Scientist: A tryptophan on a helix stands out at this site, near a run of acidic residues. The target is a HIT family protein from Halobacteria, possibly just one domain, and the binder is an antibody Fv.

The target sequence is: MSDCVFCEIVADAESAHRLYEDDRTLAVLDDAPAATGHALVVPKAHHETLTDMPGDLASAVFWTVQRVAAGIEDALDPDGVSVVQSNGAAAGQEIGHAHVHVVPRHGDDDVTVSWPDDGEVDAETARRLRDAL

The starting design is: VH: EVQLQESGPSLVKPSQTLSLTCSVTGDSKRSGQYSWIRKFPGNKLEYMGYINDFDYEEYHPSLKSRISITRDTSKNQHYLQLSSVTTEDTATYYCANGPYEYWGEGTLVTVSA VL: DIVLTQSPATLSVTPGDSVSLSCRASQSIERLLHWYQQKSHESPRLLIKYVSTSLSGIPSRFSGSGSGTDFTLSINSVETEDFGMYFCQQGYDSPTTFGGGTKLEIK

Structure prediction before any mutation:
Amino acid sequence: MSDCVFCEIVADAESAHRLYEDDRTLAVLDDAPAATGHALVVPKAHHETLTDMPGDLASAVFWTVQRVAAGIEDALDPDGVSVVQSNGAAAGQEIGHAHVHVVPRHGDDDVTVSWPDDGEVDAETARRLRDAL
Amino acid sequence: EVQLQESGPSLVKPSQTLSLTCSVTGDSKRSGQYSWIRKFPGNKLEYMGYINDFDYEEYHPSLKSRISITRDTSKNQHYLQLSSVTTEDTATYYCANGPYEYWGEGTLVTVSA
Amino acid sequence: DIVLTQSPATLSVTPGDSVSLSCRASQSIERLLHWYQQKSHESPRLLIKYVSTSLSGIPSRFSGSGSGTDFTLSINSVETEDFGMYFCQQGYDSPTTFGGGTKLEIK
Repeated sequence: MSDCVFCEIVADAESAHRLYEDDRTLAVLDDAPAATGHALVVPKAHHETLTDMPGDLASAVFWTVQRVAAGIEDALDPDGVSVVQSNGAAAGQEIGHAHVHVVPRHGDDDVTVSWPDDGEVDAETARRLRDAL
Repeated sequence: EVQLQESGPSLVKPSQTLSLTCSVTGDSKRSGQYSWIRKFPGNKLEYMGYINDFDYEEYHPSLKSRISITRDTSKNQHYLQLSSVTTEDTATYYCANGPYEYWGEGTLVTVSA
Repeated sequence: DIVLTQSPATLSVTPGDSVSLSCRASQSIERLLHWYQQKSHESPRLLIKYVSTSLSGIPSRFSGSGSGTDFTLSINSVETEDFGMYFCQQGYDSPTTFGGGTKLEIK
């Protein structure tokens, strides 16, 4: 056990609005939401990043993400849904327990997910990635 | 407020397929995990597997070759099929939801020639 | 599979006694350990989840402690309705597994 806020939320049923729970995953509302219905999906076991998780746990997390996204569509009728998972400080991870944001989206909302598009494709990079996979 | 009840035959012959139904009433939206667990003579509990609302299935590795869990959303039921049973499959079978907050009453199934 | 070893297998007590039931995991399961009670002719009943969080309606005489590999369910001043089987369950890894149980019986 550590000072992990998500481990505490997992163990304390009163600490967050729970949306869904199965053997290995938990979905809750974000308590500082970017949009109405902004949810978080976490593995119950503590893993810092996506690649730290066993493959079957990562799969379970994304099945729960799918369920939560579908529930948001049914209940809130958003214009879209963003699914965001970040690993490491450079990618914006602030809490060292893997968590997936599921964010309802609306037309001109002020939620921003974007990438610059001025890079070039490099065949050597593709080869290196294939070799590492 | 979720209530579950198992139904099916209480006696099955070796090599046959055991088929059970779990009927669910009440509000189960907080967990879409529809599980089966069994208790052997001698009080050993064994998780068998589950199916979720998106038809994702997970099974205990020791049962994977002969177990199937399916569901019928319109009837609010889910089903267990266990093929090629032996006397070692004699147990009380429970369905559960939530993940394991709500249990059915259990049904004893005896496998005997 | 993660093995949960419960001890003792049987615990004979007089109402009013205080008892502790042990569950030991074959590897760390963090705090993903849950306790169930099963009385004769009844279904299992979830008592405590995540080591120490009691479900609504569970008498305060039940409490849990531990982390990692060693866990304890304590019952202060056992009452006659408490006799039955007690199981631990880990939710850390697939497949989820249960302990072999401790039978709490009247002396």

Colleague: That is the target's Trp63, and the acidic run is Glu21, Asp22 and Asp23. Binder residues carry HC or LC, for heavy or light chain, and are numbered sequentially along each chain; unlabelled residues are the target's. Every structure and binding effect here comes from computation, not measurement.

Scientist: What happens with HC Tyr50Thr, LC Arg31Tyr and LC Ser94Gln together?

Colleague: They give a predicted gain and become the working design. In CDR-L1, LC Arg31 only grazes Ala11, whereas the tyrosine lies against Met1, Cys7, Val10 and Ala11 and hydrogen bonds to the Lys44 backbone. LC Gln94 settles against Arg24, while HC Thr50 just brushes Asp23. An aromatic ring on that nonpolar patch is a plausible cause, though the credit is shared.

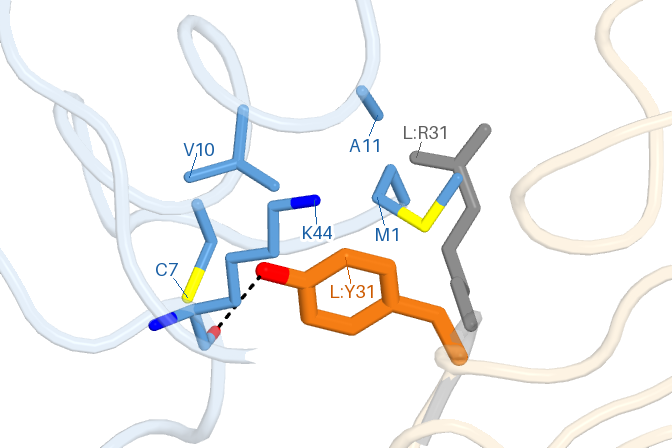
LC Arg31Tyr beside Met1, Cys7, Val10, Ala11 and Lys44, with the old side chain gray, the new one orange and target residues blue. The close-ups each come from a single predicted structure, whose polar contacts are dashed; the text follows the consensus of the predictions, so the two can differ.

Scientist: And LC Glu30Gln, in CDR-L1?

Colleague: That is predicted to be helpful, so it joins the working design. Both side chains rest against His46, with a hydrogen bond to its backbone, so the contacts don't explain the difference. Perhaps shedding a negative charge suits so acidic a target.

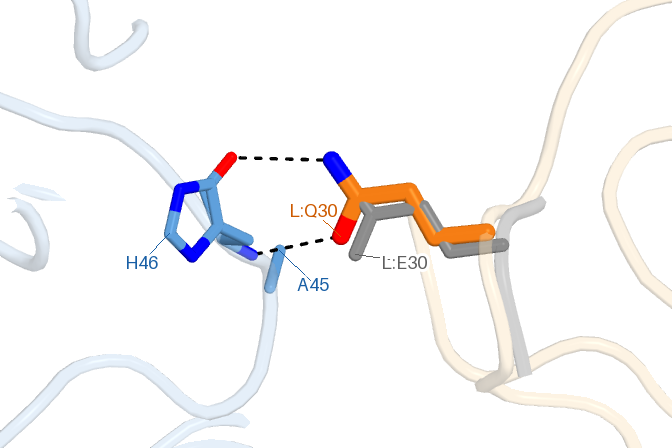
LC Glu30Gln with Ala45 and His46.

Scientist: How about LC Tyr31Thr with LC Gln94Leu?

Colleague: The pair is a predicted loss and is dropped. Threonine gives up the tyrosine's hold on Cys7, Val10, Ala11 and the Lys44 backbone, probably because it is too short. Leucine only skims Arg24, where glutamine can hydrogen bond. Either mutation could be responsible.

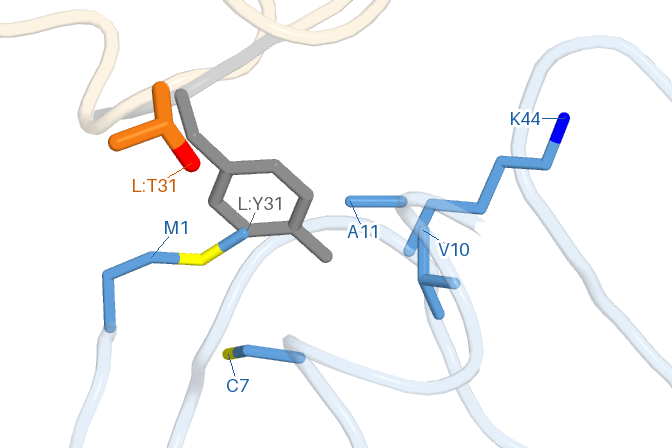
LC Tyr31Thr with Met1, Cys7, Val10, Ala11 and Lys44.

Scientist: What does LC Asp93Glu do in CDR-L3?

Colleague: It is predicted to be harmless, with no real gain, and the aspartate stays. LC Asp93 sits near the like charge of Asp56, while the glutamate has no lasting contact. Escaping that repulsion seems to be worth little.

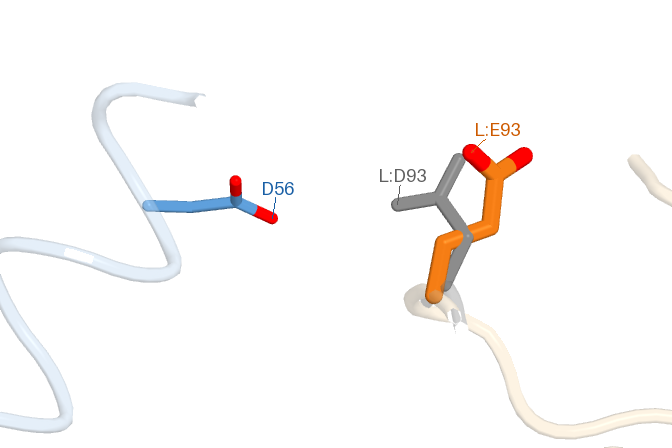
LC Asp93Glu with Asp56.

Scientist: And HC Phe54Trp, in CDR-H2?

Colleague: The prediction is essentially unchanged, so the working design keeps phenylalanine. It lies across Trp63, Gln66 and Arg67, whereas tryptophan retains only Arg67, and HC Asp53 no longer nestles against that arginine. The contacts don't show why this costs nothing.

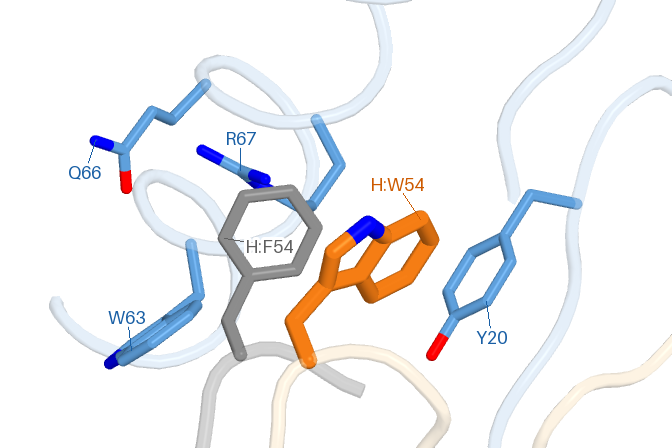
HC Phe54Trp with Tyr20, Trp63, Gln66 and Arg67.

Scientist: What about HC Gly98Thr together with LC Leu32Trp?

Colleague: A large predicted loss rules them out. Beforehand, LC Leu32 fits against Lys44 and Ala45, and HC Gly98 in CDR-H3 has no stable contact. Afterwards the binder cannot be placed reliably, so there are no new contacts to read. Both mutations add bulk, making crowding a reasonable guess.

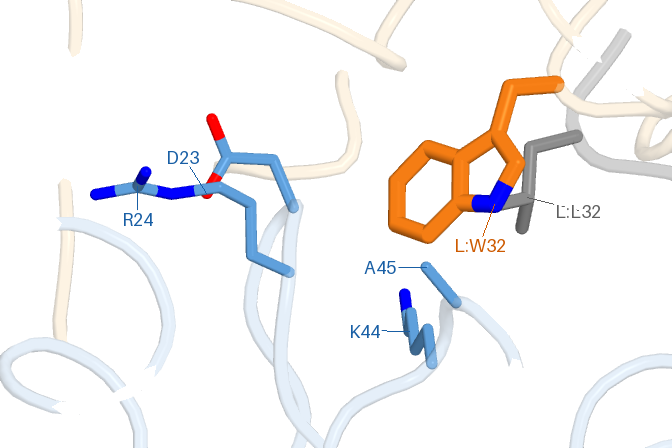
LC Leu32Trp with Asp23, Arg24, Lys44 and Ala45.

Scientist: Suppose HC Thr50Tyr restores the original residue, alongside HC Tyr100Arg?

Colleague: That variant is predicted to be harmless but no improvement, and is not kept. HC Tyr50 leans on Asp22 and Asp23, and HC Arg100 replaces a hydrogen bond to Asp23 with a salt bridge. Contacts with Tyr20 appear too, but HC Gln33 loses its touch on Asp22 and its bond to the Asp23 backbone. These changes may cancel.

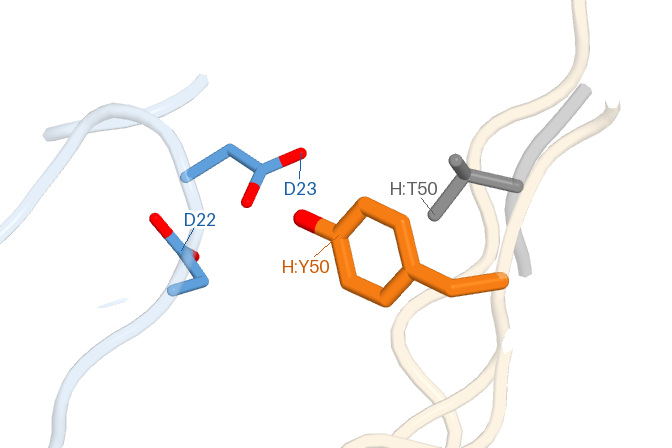
HC Thr50Tyr with Asp22 and Asp23.

Scientist: And LC Leu32Ala on its own?

Colleague: It is predicted to be very harmful, so leucine remains. Alanine no longer reaches Lys44 or Ala45, and the neighbouring LC Tyr31 comes away from Cys7, Val10 and Ala11. New contacts with Asp12 don't compensate. I infer that leucine both fills its own space and helps seat the tyrosine.

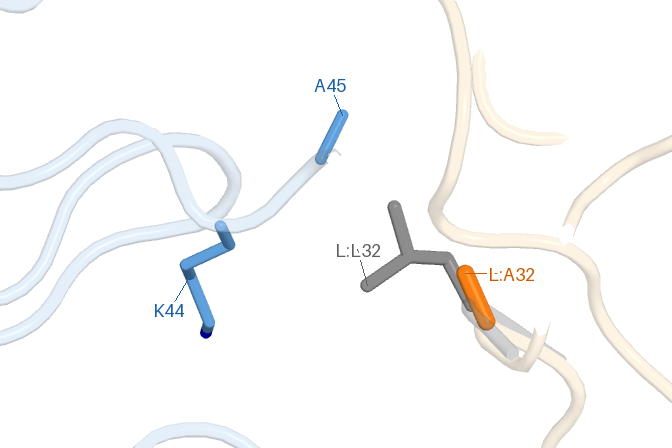
LC Leu32Ala with Lys44 and Ala45.

Scientist: What comes of HC Arg30Trp with LC Tyr50Phe?

Colleague: A predicted gain, and both enter the working design. In CDR-L2, phenylalanine keeps the ring against Val10, Ala11 and Lys44 but gives up hydrogen bonds to Glu21 and Lys44. HC residue 30, in CDR-H1, is marginal before and after, and HC Tyr100 loses its hydrogen bond to Asp23. The contacts don't account for the gain, but those bonds appear dispensable here.

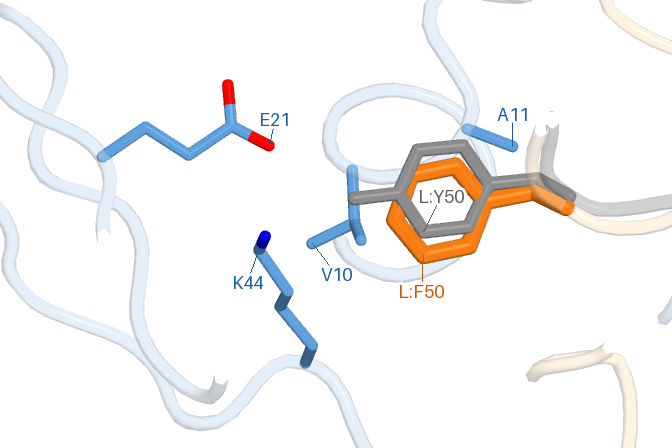
LC Tyr50Phe with Val10, Ala11, Glu21 and Lys44.

Scientist: How does HC Tyr100Asn fare with LC Lys49His?

Colleague: Together they are predicted to be harmful and are set aside. LC Lys49, a framework residue, forms a salt bridge with Asp12, despite lying near Arg18; the shorter, mostly neutral histidine makes no lasting contact. HC Asn100 gives up only a faint touch on Asp23. The salt bridge is the likelier cause, though it isn't isolated.

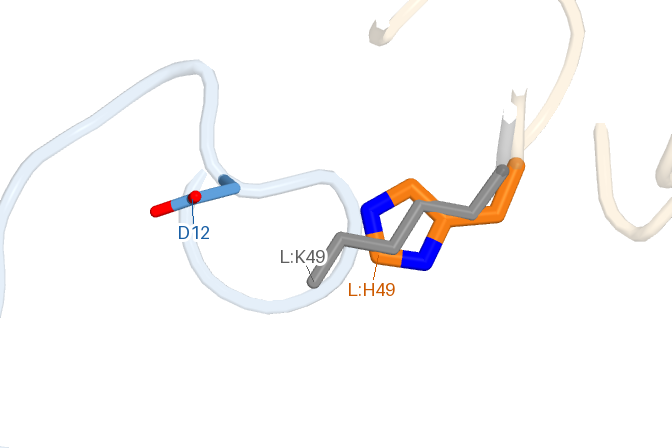
LC Lys49His with Asp12.

Scientist: And HC Gln33Asp with LC Tyr31Leu?

Colleague: The predicted loss is large, and neither is retained. HC Gln33, in CDR-H1, hydrogen bonds to the side chain and backbone of Asp23. Aspartate loses those bonds and, although it finds Tyr20, puts a negative charge beside Asp22. LC Leu31 also lets go of the nonpolar patch and Lys44, suggesting that hydrophobicity alone cannot replace the ring.

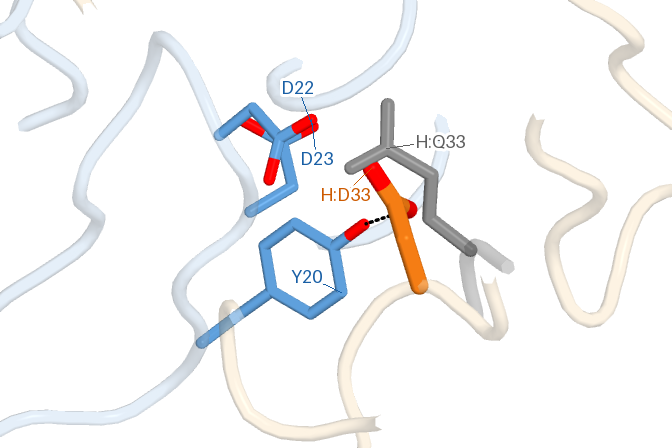
HC Gln33Asp with Tyr20, Asp22 and Asp23.

Scientist: What about HC Asp53Ser plus HC Gly98Phe?

Colleague: This variant is predicted to be very harmful, so the working design stands. Serine gives up the salt bridge from CDR-H2 to Arg67. Phenylalanine presses against Glu21, Asp22 and Asp23, where glycine hardly reaches, and HC Gln33 shifts from Asp23 to the Glu21 backbone. Both variants that enlarge HC Gly98 do badly, hinting at limited room, but each carries another mutation.

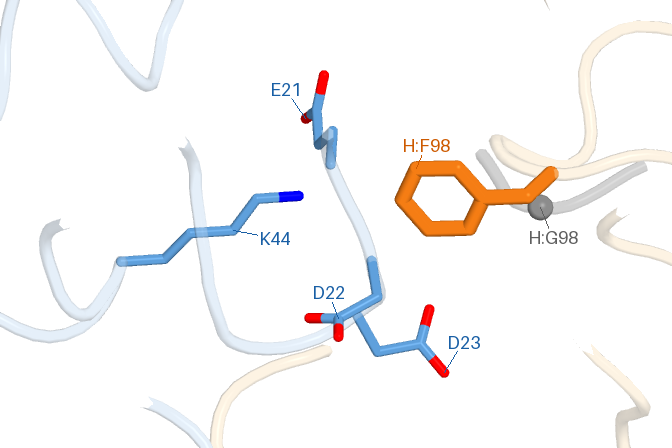
HC Gly98Phe with Glu21, Asp22, Asp23 and Lys44, the old binder laid onto the new pose.

Scientist: And HC Gly32Asp combined with LC Gln30Asp?

Colleague: They bring a large predicted loss and are discarded. HC Asp32 gains a salt bridge to Arg67, which the glycine only brushes, but HC Asp53 loses its own, so the arginine merely changes partners. LC Asp30 loses the bond to the His46 backbone. Its shorter reach, or the added negative charge at either position, may be to blame.

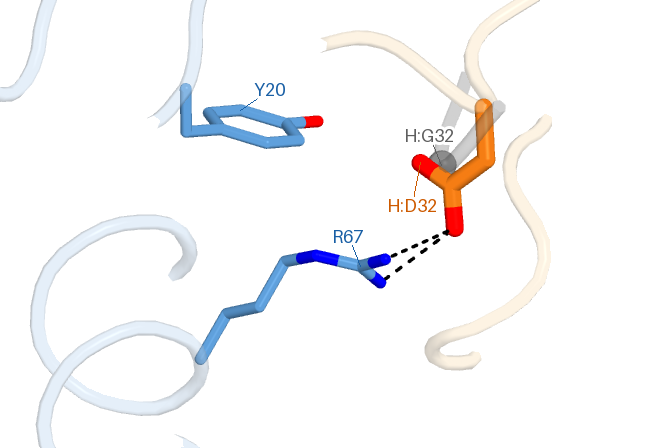
HC Gly32Asp with Tyr20 and Arg67.

Scientist: What do LC Gln30Phe and LC Gln94Glu do?

Colleague: The two are predicted to be strongly harmful, and both glutamines stay. LC Glu94 adds a salt bridge to Arg24, but LC Phe30, whose side chain cannot hydrogen bond, leaves His46, and LC Tyr31 slips off Val10 and Ala11. Disturbing CDR-L1 may outweigh the new bridge, or the glutamate may itself be unwelcome near Asp23 and Asp56.

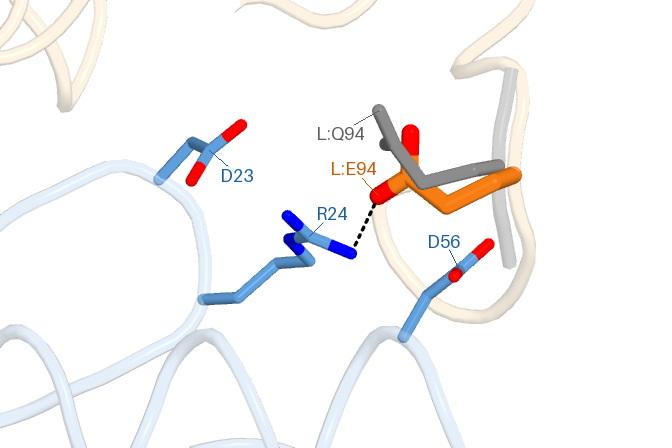
LC Gln94Glu with Asp23, Arg24 and Asp56.

Scientist: How about HC Glu58Lys, LC Tyr31Phe and LC Thr53Ile together?

Colleague: That is a predicted loss, and none carries forward. HC Lys58 trades a salt bridge with Arg24 for one with Asp23, removing some like-charge neighbours. LC Phe31 keeps the nonpolar contacts but loses the bond to the Lys44 backbone, and LC Ile53 loses threonine's bond to the Ala11 backbone. The missing hydroxyls could explain it, though the charge reversal may contribute.

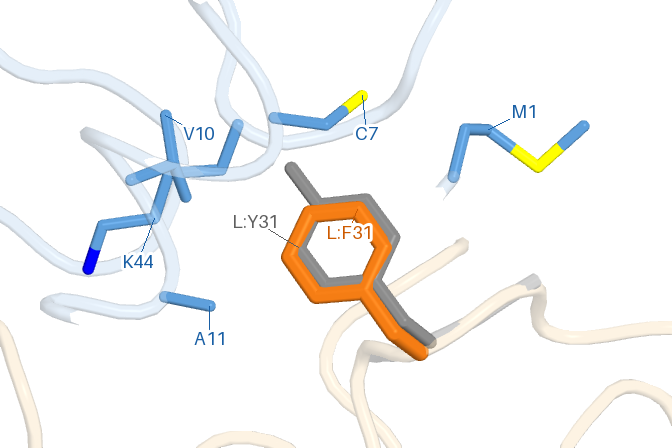
LC Tyr31Phe with Met1, Cys7, Val10, Ala11 and Lys44.

Scientist: And LC Phe50Trp alone?

Colleague: It is predicted to be very harmful, so phenylalanine is kept. Tryptophan meets the same Val10, Ala11 and Lys44, and nearby LC Thr53 loses its snug fit on Ala11. That small change hardly explains so large an effect; the double ring may simply be too bulky.

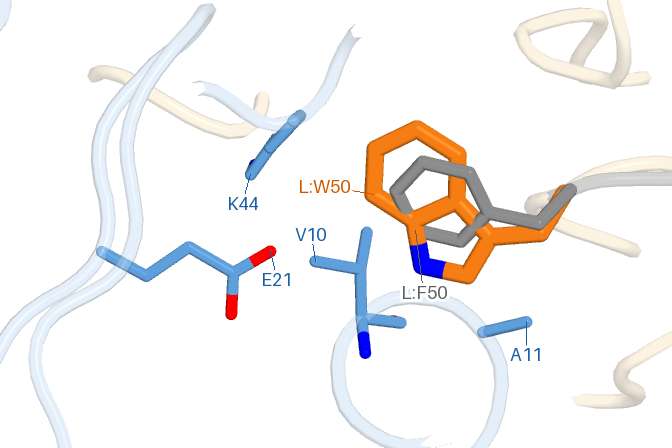
LC Phe50Trp with Val10, Ala11, Glu21 and Lys44.

Scientist: What about HC Ser31Gln, in CDR-H1?

Colleague: It is predicted to be harmless, without benefit, and serine stays. Either side chain only grazes Arg67, so the extra length apparently finds nothing useful.

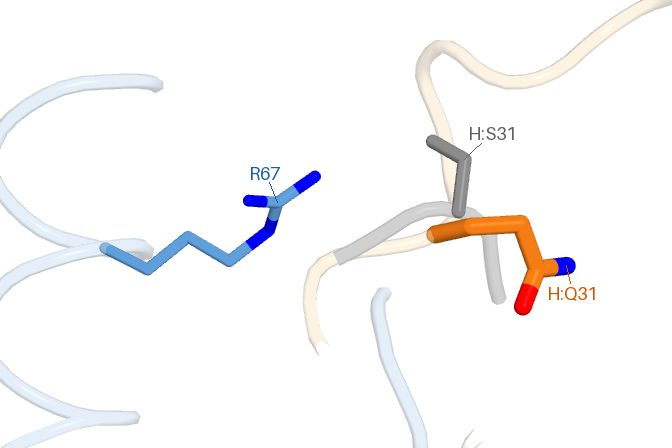
HC Ser31Gln with Arg67.

Scientist: Which design comes out best overall?

Colleague: The working design, carrying HC Arg30Trp, HC Tyr50Thr, LC Glu30Gln, LC Arg31Tyr, LC Tyr50Phe and LC Ser94Gln. It is a large predicted gain over the start, with a confidently modelled interface.

Its sequence is: VH: EVQLQESGPSLVKPSQTLSLTCSVTGDSKWSGQYSWIRKFPGNKLEYMGTINDFDYEEYHPSLKSRISITRDTSKNQHYLQLSSVTTEDTATYYCANGPYEYWGEGTLVTVSA VL: DIVLTQSPATLSVTPGDSVSLSCRASQSIQYLLHWYQQKSHESPRLLIKFVSTSLSGIPSRFSGSGSGTDFTLSINSVETEDFGMYFCQQGYDQPTTFGGGTKLEIK

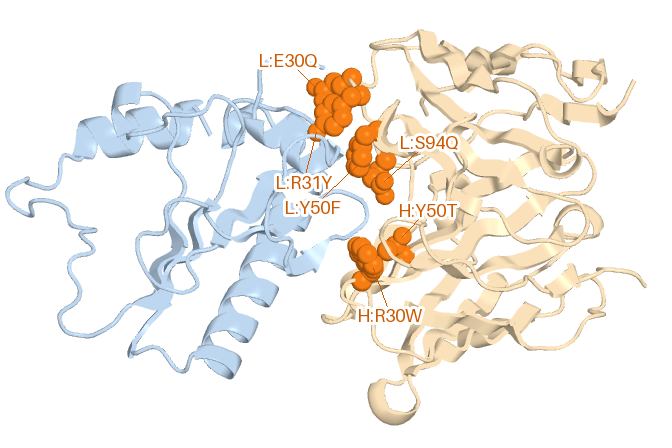
The whole final complex, with the target pale blue, the binder pale orange and side chains that differ from the start as orange spheres.

Scientist: So what does this target want from a binder?

Colleague: The predictions favor a close fit by the light chain over Cys7, Val10, Ala11 and Lys44 to His46. Single mutations support leucine at LC 32, phenylalanine over tryptophan at LC 50, and glutamine over glutamate at LC 30. Combined mutations point to tyrosine at LC 31, offering a ring and a hydrogen bond, threonine at LC 53, lysine at LC 49 for Asp12, and glutamine at LC 94 against Arg24.

In the heavy chain, also on combined evidence, they favor neutral glutamine at HC 33 for Asp23, aspartate at HC 53 for Arg67, and glycine at HC 98. Either aromatic tried serves at HC 54, beside the Trp63 helix. They argue against shrinking LC 31 or LC 32, enlarging LC 50 or HC 98, placing acids beside the acidic run, and adding salt bridges at the expense of existing contacts.